User: What surface does this nanobody cover on its target, an Hpt domain-containing protein from Pedobacter?

Target: MRNTFQFSYINLDYVEEVSNGDLAYEKDIIELFISIIPQNVSSLLKQFELGSYQNVKRILHHMQSSTGIMGLNDKLGKYMDAIVEEDLENKVVKKNMQEISEVCLNAVEEAKNYLHTLE

Starting nanobody: QVQLVESGGGVVQAGGSLRLSCAASGSISNIKLMAWYRQAPGNVRRLVAAINVLRGSENYEDSVRGRFTISRDNAENTVSLQMNSLKPEDTAIYYCNVFYASADENALGASWGQGTQVTVSS

Predicted starting complex, target first:
């Protein structure tokens, strides 16, 4: 039975479909998201700082699985696709990276707040 | 990438038993959750049973509780589903699924098997 928590970033439709109302399994998936995404963001920003654009693209590809599971692709797709599909100037990539970081870290905080409502 | 191979499906009469097996291979690094799902005709894929690798906790759909048992073999990276007292309504394609974190990138991923048909005749 799902809480009517108001999400600004996360969409739980996939997680709820997969968990079939099993609250413990839902929490397990969300906890994995919370534990993994901040490290992904840190690695992404580090590779951008090093100028390793191929590694930036590789990390973004990996992150799409995580962000897809939590329904973030509506918010992130335009920023990620622009970096992956285009040869953009460094300042444009930096702006998109900042947007990706902001959305992901806000989503992590939202996920933590949601889990607290289930305790 | 983690690859999954299911086996053990088939045709069985109501009241019978089957054991499904799912072997994980490939770039296995840090599997966190292992589960069985099923999809009956005209329906969405739904969780049947799951096991949390670290905690060892098990979850079951209400309709299979007491009849189905999920188990894991750490040495072989396999998960099994023992299905007893089968009913016609258990007829579905059964899928193995894992959630994992890659050690190098710490990326959350999911992999699905191709599915194995279970048909329970009355």
């Amino acid at each position: 039975m799902r809480n009517t928590f108001q999400f600004s970033y996360i969409n739980l439709d996939y997680v709820e479909e997969v968990s079939n109302g099993d609250l413990a399994y839902e929490k397990d998936i969300i906890e994995l998201f919370i534990s993994i995404i901040p490290q992904n963001v840190s690695s992404l920003l580090k590779q951008f700082e090093l100028g390793s654009y191929q590694n930036v693209k590789r990390i973004l590809h990996h992150m799409q699985s995580s962000t897809g599971i939590m329904g973030l692709n509506d918010k992130l797709g335009k920023y990620m696709d622009a970096i992956v599909e285009e040869d953009l100037e460094n300042k444009v990539v930096k702006k998109n990276m900042q947007e990706i970081s902001e959305v992901c870290l806000n989503a992590v905080e939202e996920a933590k707040n949601y889990l607290h409502t289930l305790e | 990438q983690v690859q999954l191979v299911e086996s053990g499906g088939g045709v069985v009469q109501a009241g019978g038993s089957l054991r499904l097996s799912c072997a994980a291979s490939g770039s296995i690094s840090n599997i966190k959750l292992m589960a069985w799902y099923r999809q009956a005709p005209g329906n969405v894929r739904r969780l049947v049973a799951a096991i949390n690798v670290l905690r060892g906790s098990e979850n079951y759909e209400d309709s299979v509780r007491g009849r189905f048992t999920i188990s894991r073999d750490n040495a072989e990276n396999t998960v099994s589903l023992q299905m007893n007292s089968l009913k016609p309504e258990d007829t579905a394609i059964y899928y193995c699924n894992v959630f994992y974190a890659s050690a190098d990138e710490n990326a959350l991923g999911a992999s699905w098997g191709q599915g194995t048909q279970v048909t329970v005749s009355s």

Expert: It covers a mostly helical face, where target Tyr25, Ile29, Leu32, Ile36 and Ile69 offer hydrophobic surface beside polar Asp28, Glu31, His62 and Ser65. Numbering is sequential along each chain, not an antibody scheme. All structures and binding effects here are computed, not measured. Each mutant is compared with the parent, the best design so far.

User: Binder Lys32 rests on target Leu32, while Glu105 in CDR3 meets target Asn40 and His62. What do K32Q and E105D do?

Expert: The mutant ranks about level, so the parent stays. Gln32 keeps the Leu32 contact, and Asp105 adds a salt bridge to target Arg58 and a hydrogen bond to His62. Binder Leu108 loses its backbone bond to target Ser65, perhaps offsetting these.

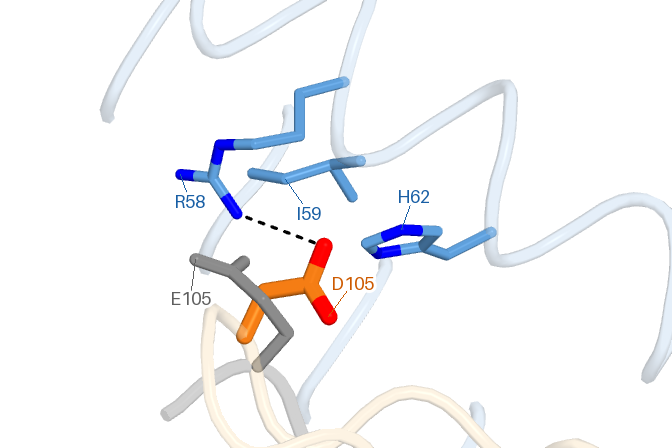
E105D near target Arg58, Ile59 and His62, with the old side chain gray, the new orange and target residues blue. In every panel, a dashed line is a polar contact in that particular model; the text counts only contacts that most of the models share.

User: Gly109 in CDR3 only grazes target Ser65. What about G109Y?

Expert: It is a predicted gain and becomes the parent. Tyr109 lies against Ser65, probably covering surface that glycine leaves bare. Framework Leu47 also gains a backbone hydrogen bond to target Asn20.

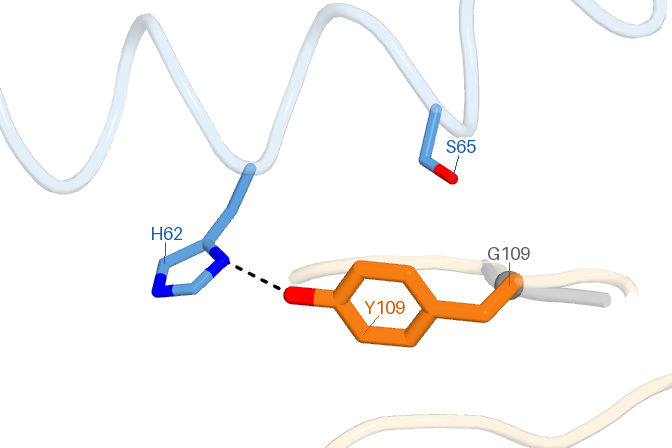
G109Y with target His62 and Ser65.

User: Suppose Y109S replaces that ring on Ser65, and A35M enlarges a CDR1 residue that brushes target Tyr25.

Expert: The calculation strongly disfavors the pair, which is dropped. No reliable binding arrangement emerges, so contacts cannot show which swap is responsible.

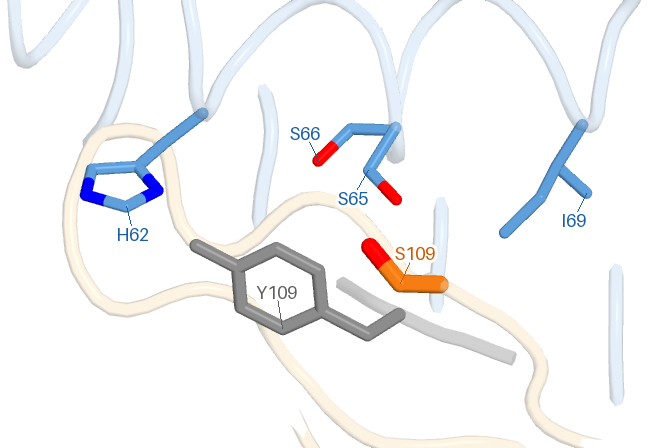
Y109S, laid onto the parent's pose, with target His62, Ser65, Ser66 and Ile69.

User: In this parent, Glu105 just skims target Ile36 and Gln39, and Ser29 in CDR1 has no steady partner. How do S29D and E105Y fare?

Expert: They rank better, and both carry forward. Tyr105 sits against target Arg58, Ile59 and His62, while Asp29 finds no lasting contact. The ring is a plausible contributor, though neither swap is tested alone.

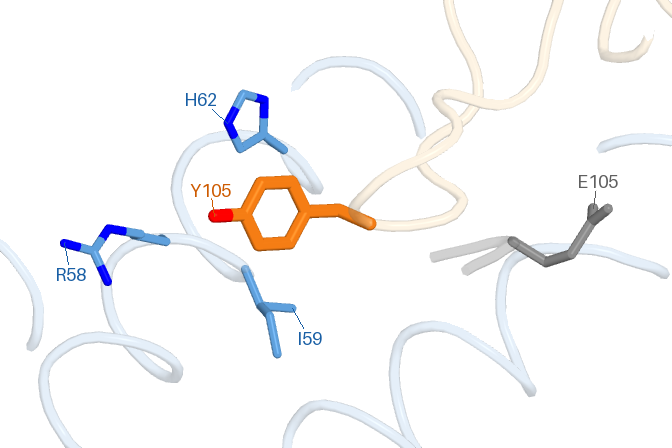
E105Y with target Arg58, Ile59 and His62, the old binder laid onto the new pose.

User: Take Y105F, on that same patch, with L108A. Leu108 in CDR3 nestles among target Leu32, Ile36, Ser66 and Ile69.

Expert: That is a large predicted loss, and the parent stands. Ala108 keeps the backbone bonds to target Ser65 and Ser66 but packs only against Leu32, and Phe105 leaves Arg58 and Ile59. Lost hydrophobic burial is a likely cause, although the swaps are not separated.

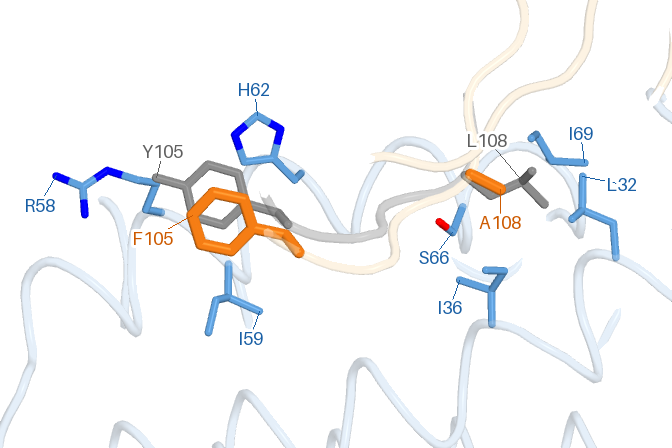
L108A and Y105F with target Leu32, Ile36, Arg58, Ile59, His62, Ser66 and Ile69.

User: What about A107S with Y109G? Ala107 leans on target His62, and Tyr109 now hydrogen-bonds to His62 while covering Ser65.

Expert: This mutant ranks worse and is set aside. Ser107 still leans on His62, but Gly109 loses the hydrogen bond and most of the packing. That fits the earlier gain from tyrosine here.

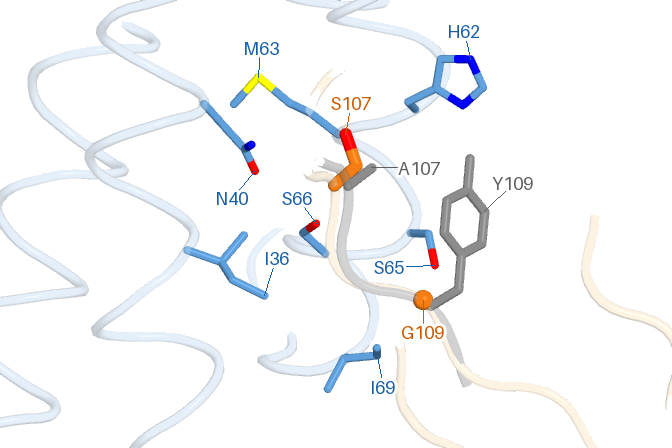
A107S and Y109G with nearby target residues, including His62, Ser65 and Ile69.

User: And A107S, at the His62 contact, with A101I, where the CDR3 alanine hardly reaches target Ile36?

Expert: Together they are predicted to stabilize the complex, giving a new parent. Ile101 packs against Ile36, which binder Leu108 lets go, and the Ser107 hydroxyl bonds to the backbone of His62. Either the added hydrophobic bulk or the bond could help.

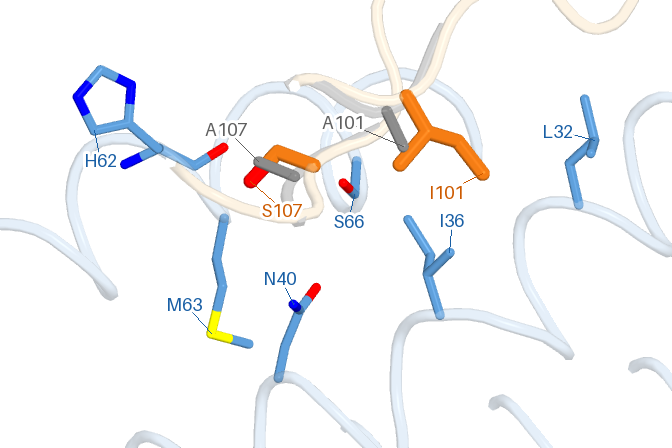
A107S and A101I with target residues including Ile36, Asn40 and His62.

User: Tyr105 now touches target Arg58 and His62, and Ala110 sits at the fringe of target Tyr14 and Ile69. What comes of Y105T and A110P?

Expert: The calculation favors them, and both are kept. Thr105 holds only His62 and Pro110 makes just glancing contacts, so the contacts do not explain the gain. Proline may steady CDR3 by restricting its backbone.

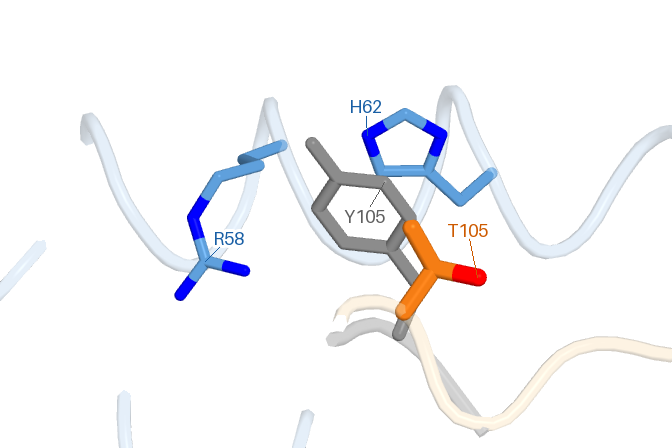
Y105T with target Arg58 and His62.

User: Leu33 in CDR1 fits against target Tyr25, Asp28, Ile29 and Leu32. What does L33F do?

Expert: It ranks far worse and is not kept. Phe33 reaches the same residues, but binder Ile101 loses target Ile36, Leu108 stops packing on Ser66, and Leu47 loses its bond to Asn20. The rigid ring may fit poorly and shift the binder.

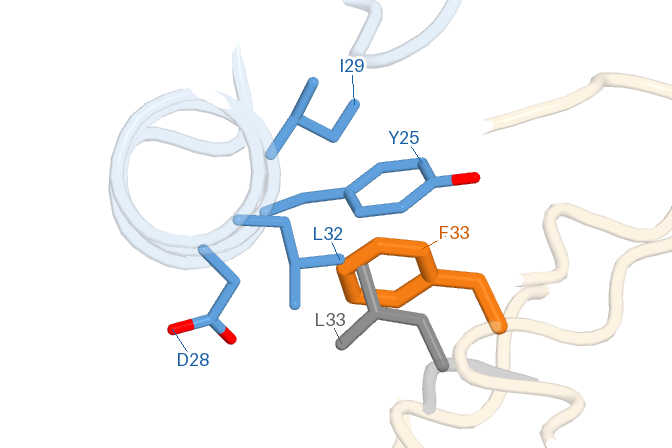
L33F with target Tyr25, Asp28, Ile29 and Leu32.

User: How about S57T, at a CDR2 position without steady contacts, plus T105Y, where threonine touches target His62?

Expert: The prediction is essentially unchanged, as is the parent. Thr57 stays unengaged, while Tyr105 regains target Arg58 and Ile59 and hydrogen-bonds to Arg58 and Asn40. These extra contacts seem to add little.

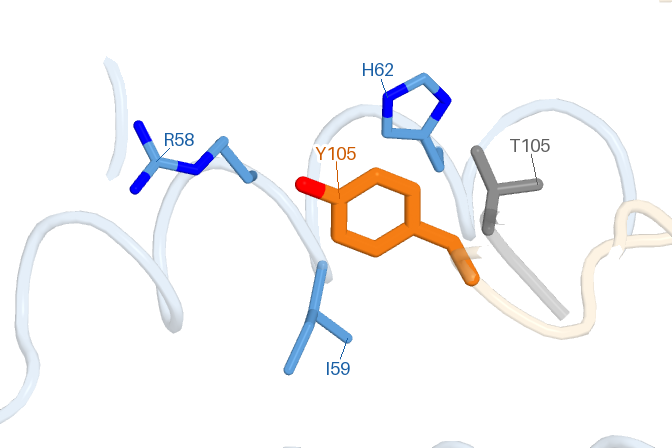
T105Y with target Arg58, Ile59 and His62.

User: Consider L33V with F99V. Leu33 spans target Tyr25, Asp28, Ile29 and Leu32, and Phe99 in CDR3 covers target Tyr14, Ile29 and Ile69.

Expert: They are predicted to destabilize the complex greatly, so both are discarded. Val33 retains only Tyr25, and Val99 only Ile29. Valine is hydrophobic but probably too short to fill this region, though each swap's share is unknown.

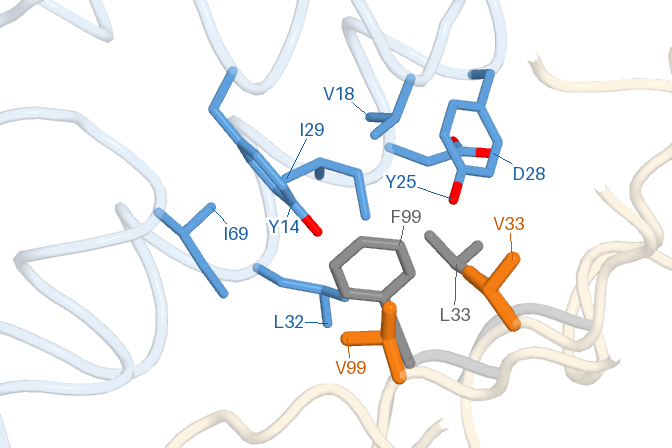
L33V and F99V with target Tyr14, Val18, Tyr25, Asp28, Ile29, Leu32 and Ile69.

User: Arg55 in CDR2 forms salt bridges with target Asp28 and Glu31, and Ala103 has no regular partner. What of R55K and A103V?

Expert: There is no clear predicted gain or loss, and the parent remains. Lys55 preserves the salt bridges, and Val103 makes no steady contact. Either positive side chain appears to suit this acidic patch.

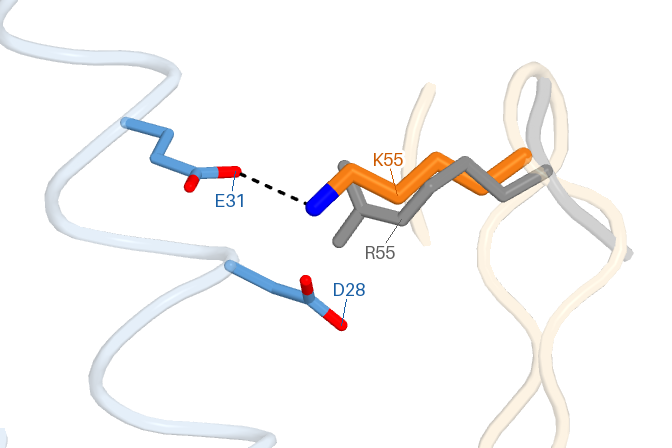
R55K with target Asp28 and Glu31.

User: What if R55K, at those salt bridges, comes with T105Y, at the His62 contact?

Expert: This also ranks alongside the parent and is not adopted. Lys55 keeps its acidic partners, and Tyr105 again spreads over target Arg58, Ile59 and His62. Since restoring tyrosine makes little difference in either pairing, Pro110 may underlie the earlier gain.

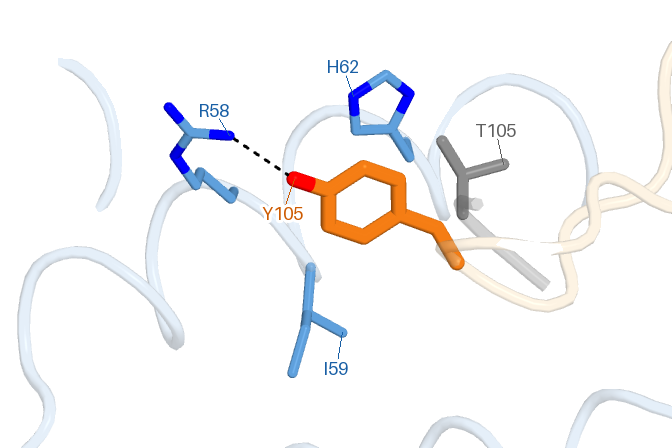
T105Y beside target Arg58, Ile59 and His62.

User: Leu108 contacts target Leu32, Ser66 and Ile69, with backbone bonds to Ser65 and Ser66. What happens with L108P?

Expert: The calculation heavily disfavors it, so leucine stays. Pro108 picks up target Ile36 but loses Ile69 and the Ser66 bond, and binder Ser107 and Tyr109 lose their bonds to His62. Proline has less reach and no backbone NH, which likely disrupts both packing and bonding.

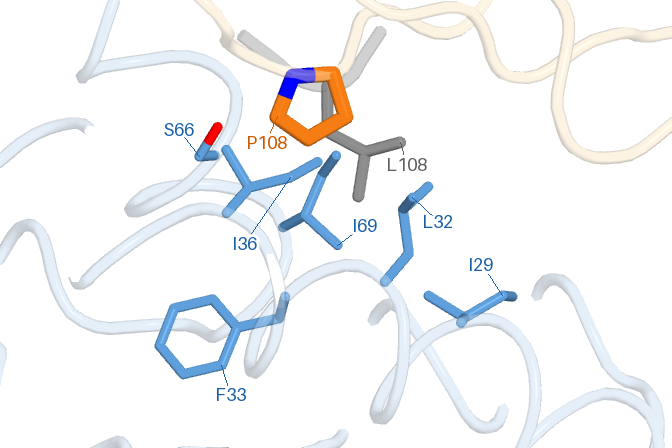
L108P with target Ile29, Leu32, Phe33, Ile36, Ser66 and Ile69.

User: Asn52 in CDR2 hydrogen-bonds to target Asp28. And N52H?

Expert: The ranking hardly moves, and the parent is retained. His52 rests against Asp28 without the hydrogen bond, suggesting that the bond is dispensable or that packing compensates.

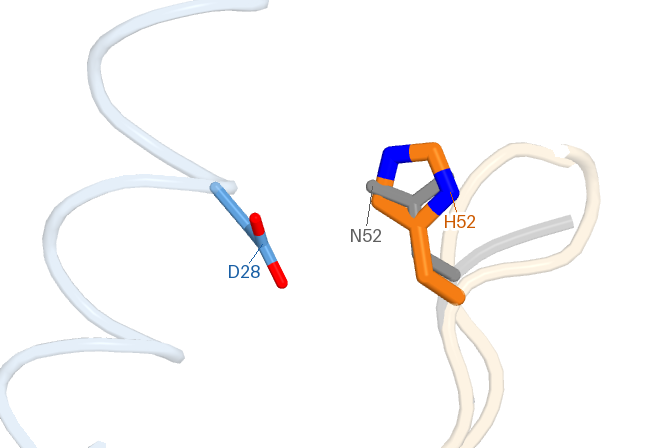
N52H with target Asp28.

User: What about L33G, at the contact with target Tyr25, Asp28, Ile29 and Leu32, plus D104S, where the CDR3 aspartate has no steady contact?

Expert: The predicted loss is large, and neither is kept. Gly33 merely brushes Tyr25, Ser104 stays unengaged, and framework Tyr37 loses target Val18. Removing leucine probably leaves a gap, consistent with the valine mutant.

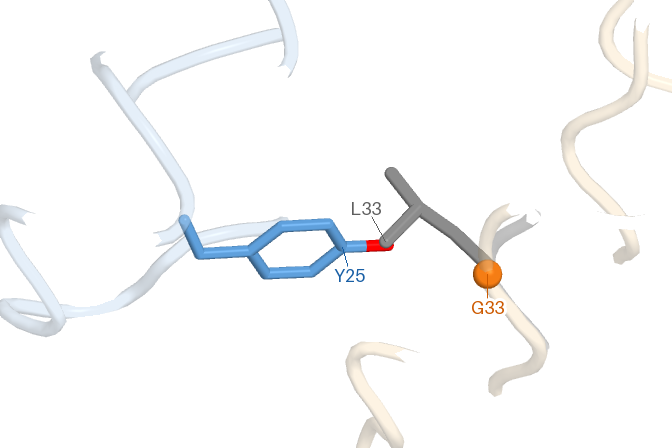
L33G with target Tyr25, the old binder laid onto the new pose.

User: How do F99T and L108T fare? Phe99 covers target Tyr14, Ile29 and Ile69, and Leu108 meets Leu32, Ser66 and Ile69.

Expert: The mutant ranks much worse and is dropped. The prediction settles on no dependable pose, so new contacts are unknown. Small, polar threonines plausibly cannot replace these large hydrophobic side chains.

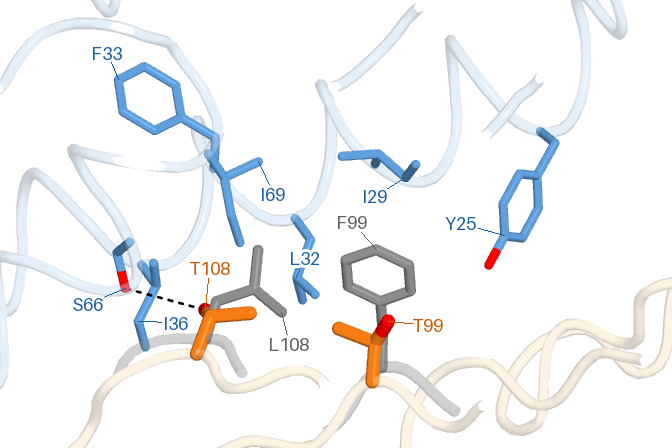
L108T and F99T with target residues including Ile29, Leu32, Ser66 and Ile69.

User: Which design comes out best overall?

Expert: The one carrying S29D, A101I, E105T, A107S, G109Y and A110P. It ranks far better than the start, with a confidently predicted interface.

Final nanobody: QVQLVESGGGVVQAGGSLRLSCAASGSIDNIKLMAWYRQAPGNVRRLVAAINVLRGSENYEDSVRGRFTISRDNAENTVSLQMNSLKPEDTAIYYCNVFYISADTNSLYPSWGQGTQVTVSS

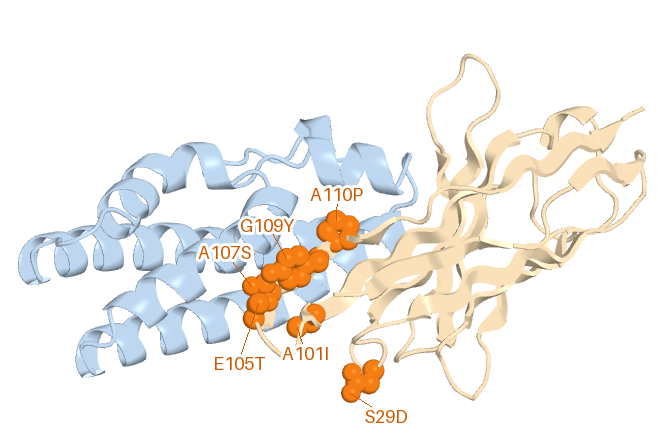
The final complex, with the target pale blue, the binder pale orange and side chains that differ from the start as orange spheres.

User: What does this target want from a binder?

Expert: The predictions favor a closely fitted hydrophobic center: binder Leu33, Phe99 and Leu108 over target Tyr25, Ile29, Leu32 and Ile69, with Leu108's backbone bonded to Ser65 and Ser66. Nearby, they favor tyrosine at binder 109, against target Ser65 and His62. Binder Ile101 on target Ile36, Ser107 bonded to target His62, and Pro110 also belong to favored mutants, though only in paired swaps.

The edges look more tolerant. Binder 55 takes arginine or lysine opposite target Asp28 and Glu31, 52 takes asparagine or histidine, and 105 takes threonine or tyrosine. The predictions argue against phenylalanine at binder 33, proline at 108, and mutants that shrink the side chains at 33, 99, 108 or 109.